# Nanobody edits against the JetD C-terminal domain

A proline just past the end of a helix marked the site on the target, a Wadjet protein JetD C-terminal domain-containing protein from Pseudomonadota. The binder was a 113-residue nanobody. Every structure here was computed, and every verdict on binding came from a prediction of the interface, with nothing measured.

Target sequence: MGVRDGVKYAKCIYWGDLDTHGFAILHRARSYLPSLQSVLMDEDTLLRHKALWVDEKEQHPAAELTLLTEAEQEVYQGLKRQRWGQNVRLEQERIAWDAAQSTLQRLAVPV

Starting nanobody: QVQLVESGGGLVQPGRSLRLSCAASGYDISTKAMAWYRQAPGKQRELVASIYSRGNTNYADSVKGRFTISRDNGKNTVYLQMNSLKPEDTAVYYCNVPATNYWGQGTQVTVSS

Folding the sequences together gives this model.
Amino acid sequence: MGVRDGVKYAKCIYWGDLDTHGFAILHRARSYLPSLQSVLMDEDTLLRHKALWVDEKEQHPAAELTLLTEAEQEVYQGLKRQRWGQNVRLEQERIAWDAAQSTLQRLAVPV
Amino acid sequence: QVQLVESGGGLVQPGRSLRLSCAASGYDISTKAMAWYRQAPGKQRELVASIYSRGNTNYADSVKGRFTISRDNGKNTVYLQMNSLKPEDTAVYYCNVPATNYWGQGTQVTVSS
């Protein structure tokens, strides 16, 4: 994607599982789509859905994913360091649609 | 206003080295990830290297062991040291702030006999 004055870029959104592999996929996807924005992969989303948590069988091995934002990296590091429990995972498909819909509508507004 | 300005590109022979710089203004890079991408004619843009705010790095397989990304937060600048250059490294190299639309204008690197 080249740089152009006065041209709006299409907003690209990634909504994956809230686990270490989900962030690894975000990191890799951002290598192709540098402006890619994550949705519902933040700490607030994780903590609001504790009843839906499951285990991630095997965490992603990287100590750090360099294409994550500071906020995304803090969640990734929290998962890696077992801050919220052993190998916590929240599958994106378990998140209530009304919560997902309001977030997606907010992100679809052009900036 | 955010600006990223790349420099250091040029024409070099295979096996030689170049050092690219990306000077940022209007944006403090000291707490942010920074990345270098490249795009050869007719090809998709690809990640070359990235560096996290705390200094951890990541590299494309094609450049591992030859390229080194680094940062000098005091100068608000990111570097790409490119050693053992190959014709396949010929591309326009761009500096980027991940998860933003902040890009430099690009600097041409041409590796040819």

Numbering ran sequentially along each chain, with no antibody scheme. In the starting model, that proline, P34, lay against the binder's framework residues Y37, R45 and W103. CDR3 reached the target's stretch from R30 to Q37, as well as L67, while CDR2 faced E64, T66, L67, E70 and Q73. Each candidate carried one edit to the best design so far.

## A99D

The A99D variant of the binder was predicted to lose affinity. In CDR3, A99 had rested against the target's R30 and used its backbone to hydrogen-bond with P34 and Q37. Aspartate might have paired with the arginine, but the candidate could not be placed reliably, so its contacts were unknown.

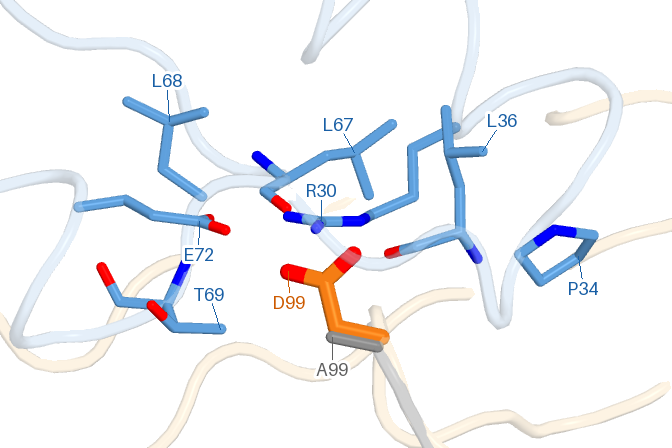
A99D overlaid on the earlier pose near target R30, P34 and L67, with the old side chain gray, the new one orange and target residues blue. The close-ups each come from a single predicted structure, whose polar contacts are dashed; the text follows the consensus of the predictions, so the two can differ.

## N58S

With N58S, the binder held the target more firmly in the prediction, and the edit was carried forward. This CDR2 position lay against the target's T66 both before and after. Elsewhere, binder Y37 gained a hydrogen bond to the backbone of target S31, while binder L47 left L67 and binder Y52 lost its bond and packing with E70. The shorter side chain may have let the nanobody settle differently.

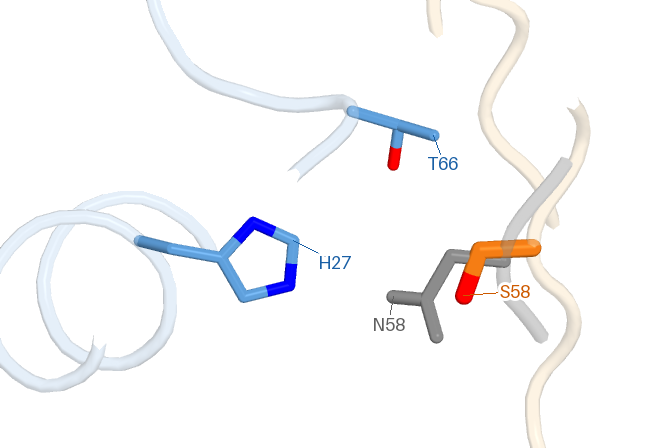
N58S beside target H27 and T66.

## P98S

Between P98S and the best design so far, the predicted advantage lay with the existing design. P98 in CDR3 had leaned on the target's L67, and the serine candidate found no dependable binding position. Proline offers a nonpolar ring and stiffens a loop, and losing either property could have mattered.

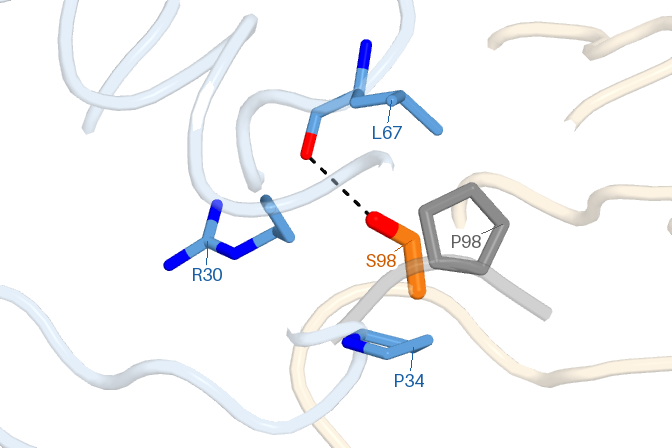
P98S with target R30, P34 and L67.

## N101L

The N101L variant probably bound less strongly, going by the prediction. N101 in CDR3 had only grazed the target's S35, whereas leucine packed against it. However, binder Y37 lost its hydrogen bond to the S31 backbone. A greasy side chain beside a polar serine apparently offered too little in return.

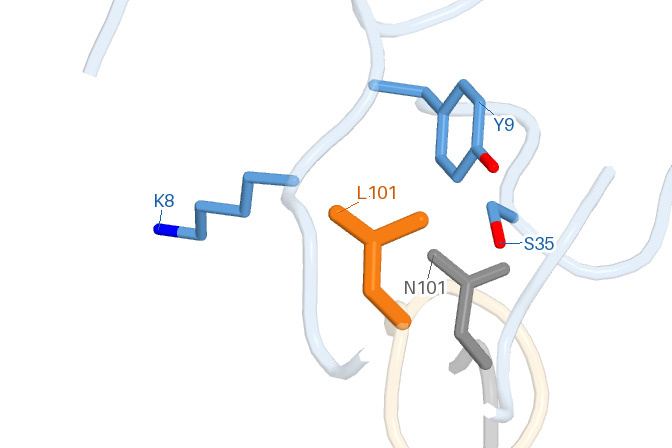
N101L near target K8, Y9 and S35.

## R54N

The R54N variant was predicted to lose a great deal of affinity. R54 in CDR2 had formed salt bridges with the target's E64 and E74. Asparagine has neither the reach nor the charge for those pairings, which may be why no trustworthy complex emerged.

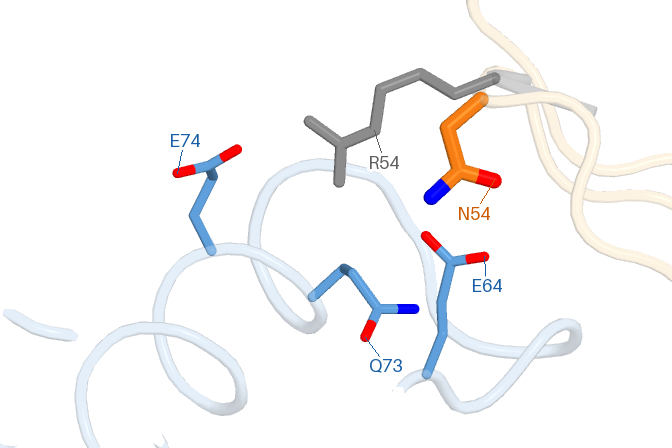
R54N laid onto the earlier pose, with target E64, Q73 and E74.

## S50L

With S50L, the modelled binder held the target far less firmly. S50 in CDR2 had hydrogen-bonded to the target's T66 and nestled against L67. Leucine removed the hydroxyl and added bulk, and the model could not settle on a placement for the candidate.

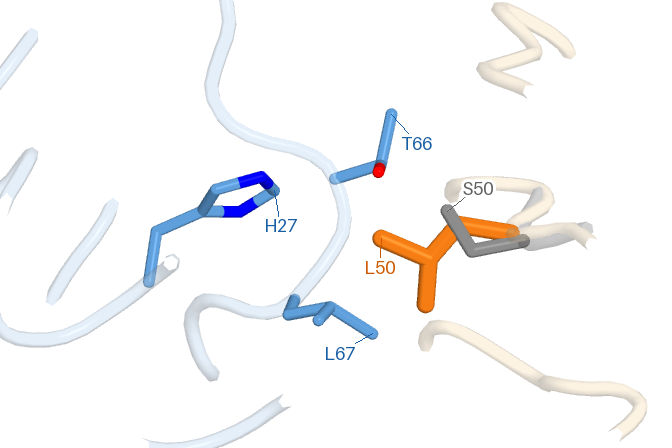
S50L superimposed on the earlier pose, with target H27, T66 and L67.

## S50Y

S50Y against the best design so far gave a large predicted advantage to the existing design. This candidate also lacked a reliable pose. Tyrosine has a hydroxyl, but carries it at the far end of a ring. Both results at position 50 suggested that the space beside the target's T66 and L67 suited a short side chain.

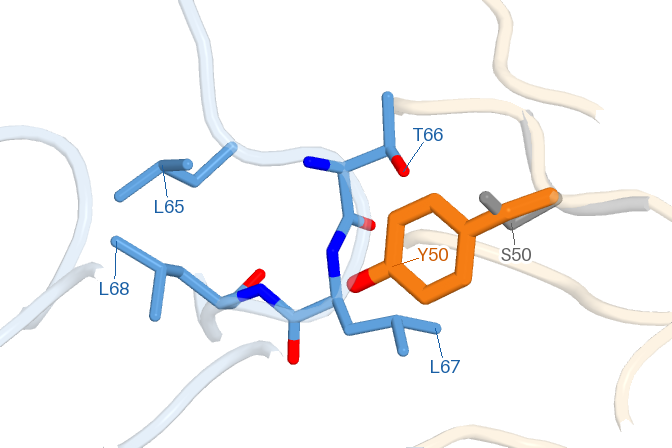
S50Y laid onto the earlier pose, with target residues L65 through L68.

## A33S

The A33S variant was expected to bind more strongly, and it became the best design so far, with N58S retained. A33 in CDR1 had only brushed the target's T66 and L68. Serine hydrogen-bonded to the backbone of both, although binder Y37 stopped packing against target S31. Loops often leave backbone groups free for a partner, and the added hydroxyl seemed to reach them with little extra bulk.

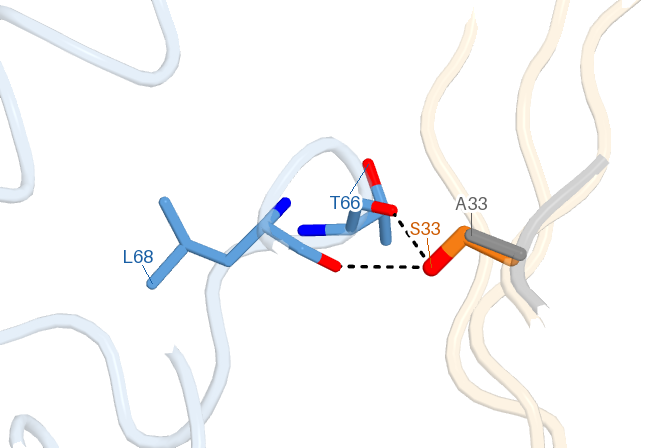
A33S facing target T66 and L68.

## S33Q

The S33Q variant was predicted to lose affinity sharply. The serine's bonds to the backbone of target T66 and L68 gave way to a candidate with no credible pose. Glutamine can also form hydrogen bonds, but it was probably too long for a gap that serine had already spanned.

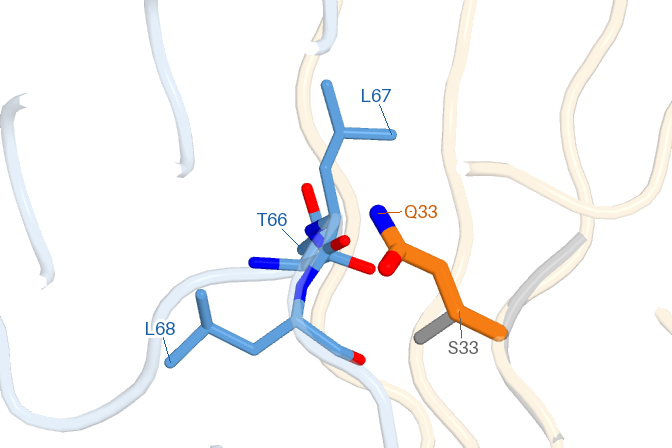
S33Q overlaid on the earlier pose, with target T66, L67 and L68.

## Y52N

With Y52N, the binder's computed hold on the target was firmer, and the edit was kept alongside N58S and A33S. Y52 in CDR2 had spread across the target's E64, T66 and Q73. Asparagine exchanged that packing for a hydrogen bond to E64, and binder S58 came back into closer contact with T66. A compact amide appeared to suit this polar patch better than an aromatic ring.

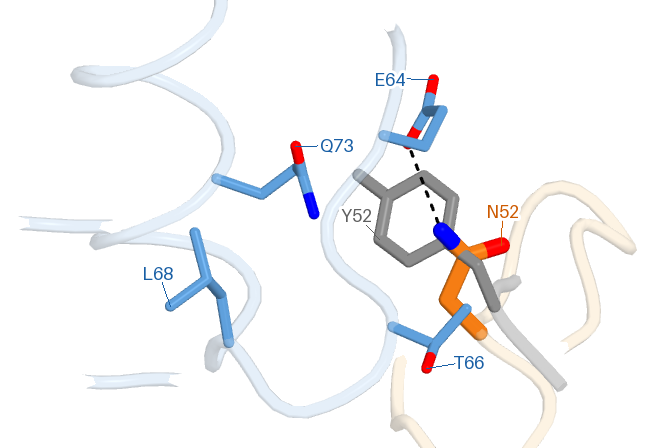
Y52N among target E64, T66, L68 and Q73.

## A99Q

Set against A99Q, the best design so far had a large advantage in predicted binding. Glutamine kept alanine's contact with target R30 and its backbone bond to P34, and added packing against Q37 and T69. Binder S53 also gained a hydrogen bond to target E70. The backbone bond to Q37 disappeared, however, suggesting that the longer side chain had disturbed the fit of CDR3.

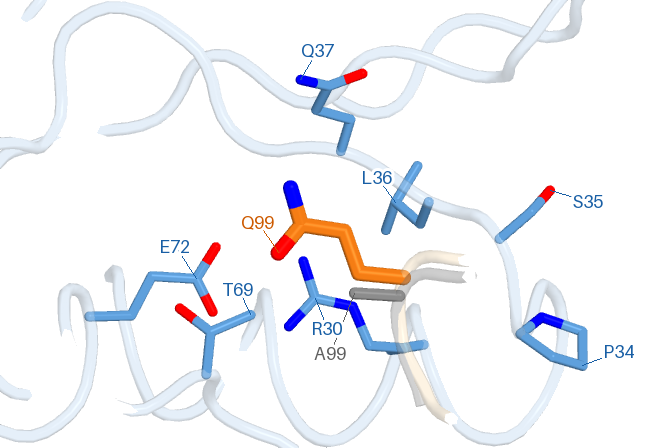
A99Q with target R30, P34, Q37 and T69.

## S58T

The S58T variant probably bound about as strongly, according to the model, so serine stayed. Threonine still lay against the target's T66, and added a hydrogen bond to it and contact with H27. Meanwhile, binder Y37 lost its bond to the backbone of target S31. The gains and the loss may have cancelled.

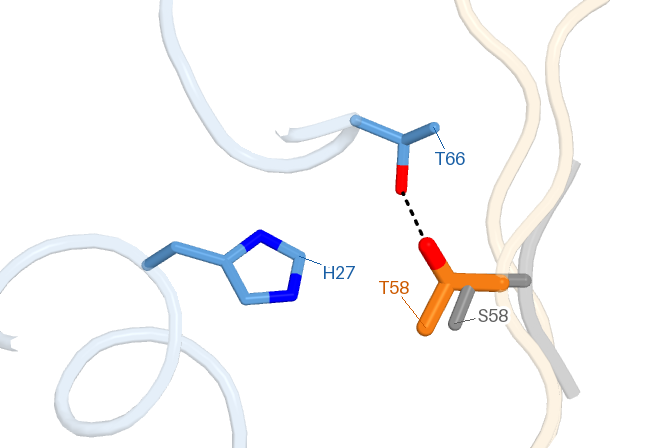
S58T next to target H27 and T66.

## A99D with S33, N52 and S58 in place

On this background, the A99D variant was predicted to lose much of its affinity. This time there was a pose to inspect. Aspartate touched the target's R30 and T69 and kept the backbone bond to P34, but formed no salt bridge with R30. As with glutamine, the backbone bond to Q37 was lost. The carboxylate may have been crowded into the interface without a compensating partner.

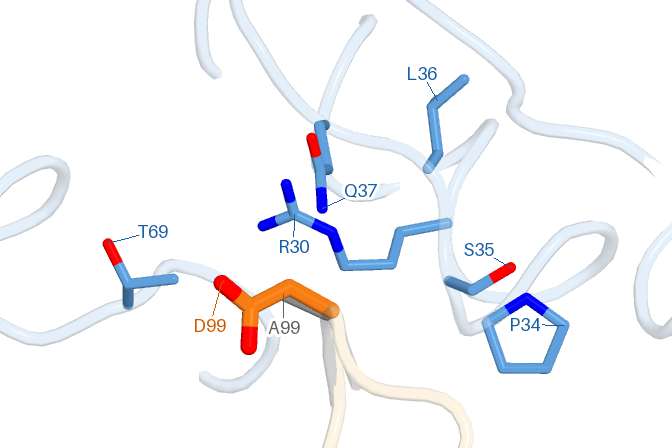
A99D with target R30, P34, Q37 and T69.

## A35F

With A35F, the binder held the target far less firmly in the computation. A35, at the end of CDR1, had made only glancing contact with the target's L67. A phenyl ring might have extended that contact, but the candidate could not be docked with confidence. The space was probably too small for it.

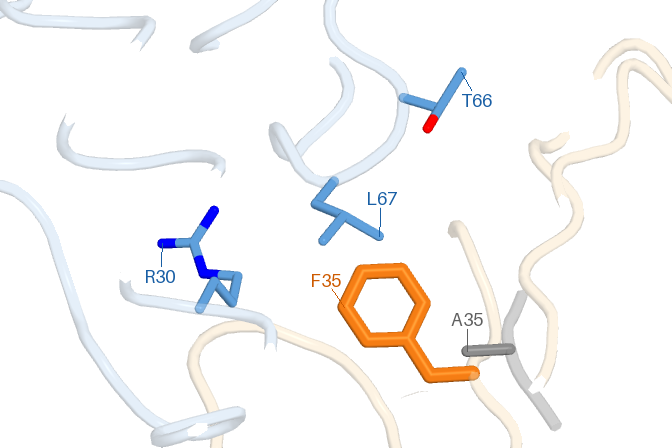
A35F near target R30, T66 and L67.

## A99S

A99S versus the best design so far ended with the predicted advantage going to alanine. Serine preserved the packing on target R30 and the backbone bond to P34, but it too lost the bond to Q37. The penalty was milder than for glutamine or aspartate on the same background, consistent with a position that tolerated little added size or polarity.

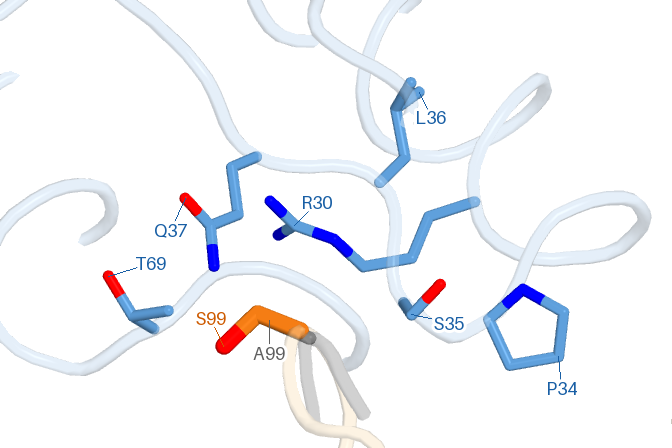
A99S with target R30, P34 and Q37.

## R54E

The R54E variant was expected to bind less strongly. Arginine's salt bridge with the target's E64 was replaced by two negative charges close together, a likely source of repulsion. Neutral asparagine had suffered a larger drop, though on an earlier background, and the contacts did not explain that difference. Both edits removed the positive charge.

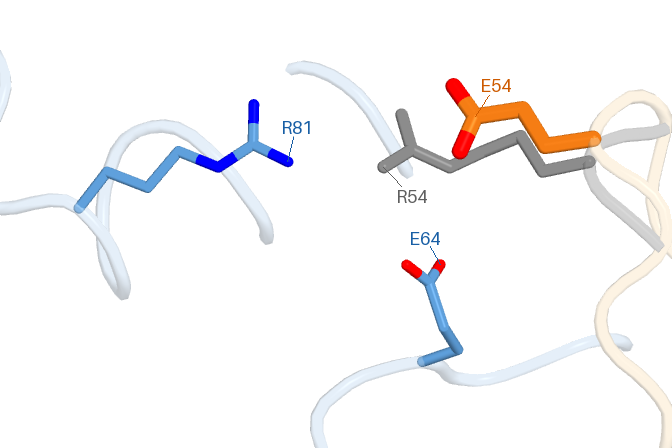
R54E with target E64 and R81.

## S58A

The S58A variant was predicted to keep roughly the same affinity, and serine again stayed. Alanine only skimmed the target's T66, where serine had packed against it. With serine, threonine and alanine about level, the earlier gain at this position probably owed more to removing asparagine than to supplying a hydroxyl.

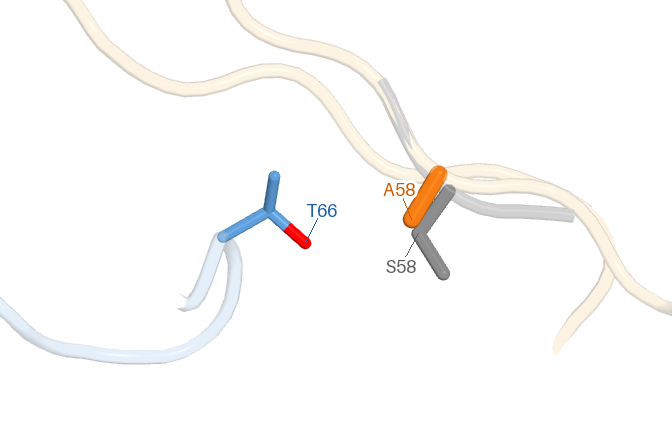
S58A beside target T66.

## The final design

The best design overall combined N58S, A33S and Y52N. Its predicted binding was far better than that of the starting nanobody, although the modelled interface was only moderately confident.

Final nanobody: QVQLVESGGGLVQPGRSLRLSCAASGYDISTKSMAWYRQAPGKQRELVASINSRGNTSYADSVKGRFTISRDNGKNTVYLQMNSLKPEDTAVYYCNVPATNYWGQGTQVTVSS

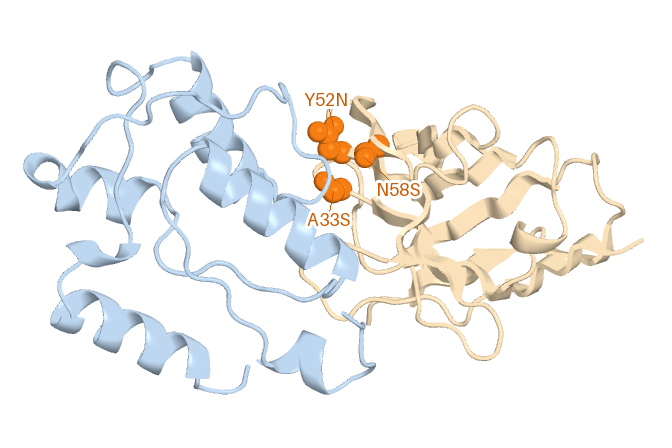
The whole final complex, with the target pale blue, the binder pale orange and the side chains that differ from the start as orange spheres.

## What the predictions favored for this target

Along the target's loop from E64 to L68, the predictions favored short polar side chains: binder S33 bonding to the backbone of T66 and L68, S50 to T66, and N52 to E64. Binder position 54 did best with arginine, which supplied a positive partner for E64. Position 58 accepted serine, threonine or alanine.

In CDR3, they favored P98 against the target's L67, and A99 against R30 with its backbone bonded to P34 and Q37. The framework completed the modelled interface, with Y37 bonding to the backbone of target R30 and S31, L47 resting on S31, and Y37 and W103 packing on P34. These framework positions were never edited, so their preferences remained untested.

The changes to avoid, by prediction, were bulky side chains at binder positions 33, 35 and 50, larger or more polar ones at 99, serine at 98, leucine at 101, and loss of the positive charge at 54. Extra contact alone was a poor guide, since the models favored a close fit that preserved the backbone hydrogen bonds.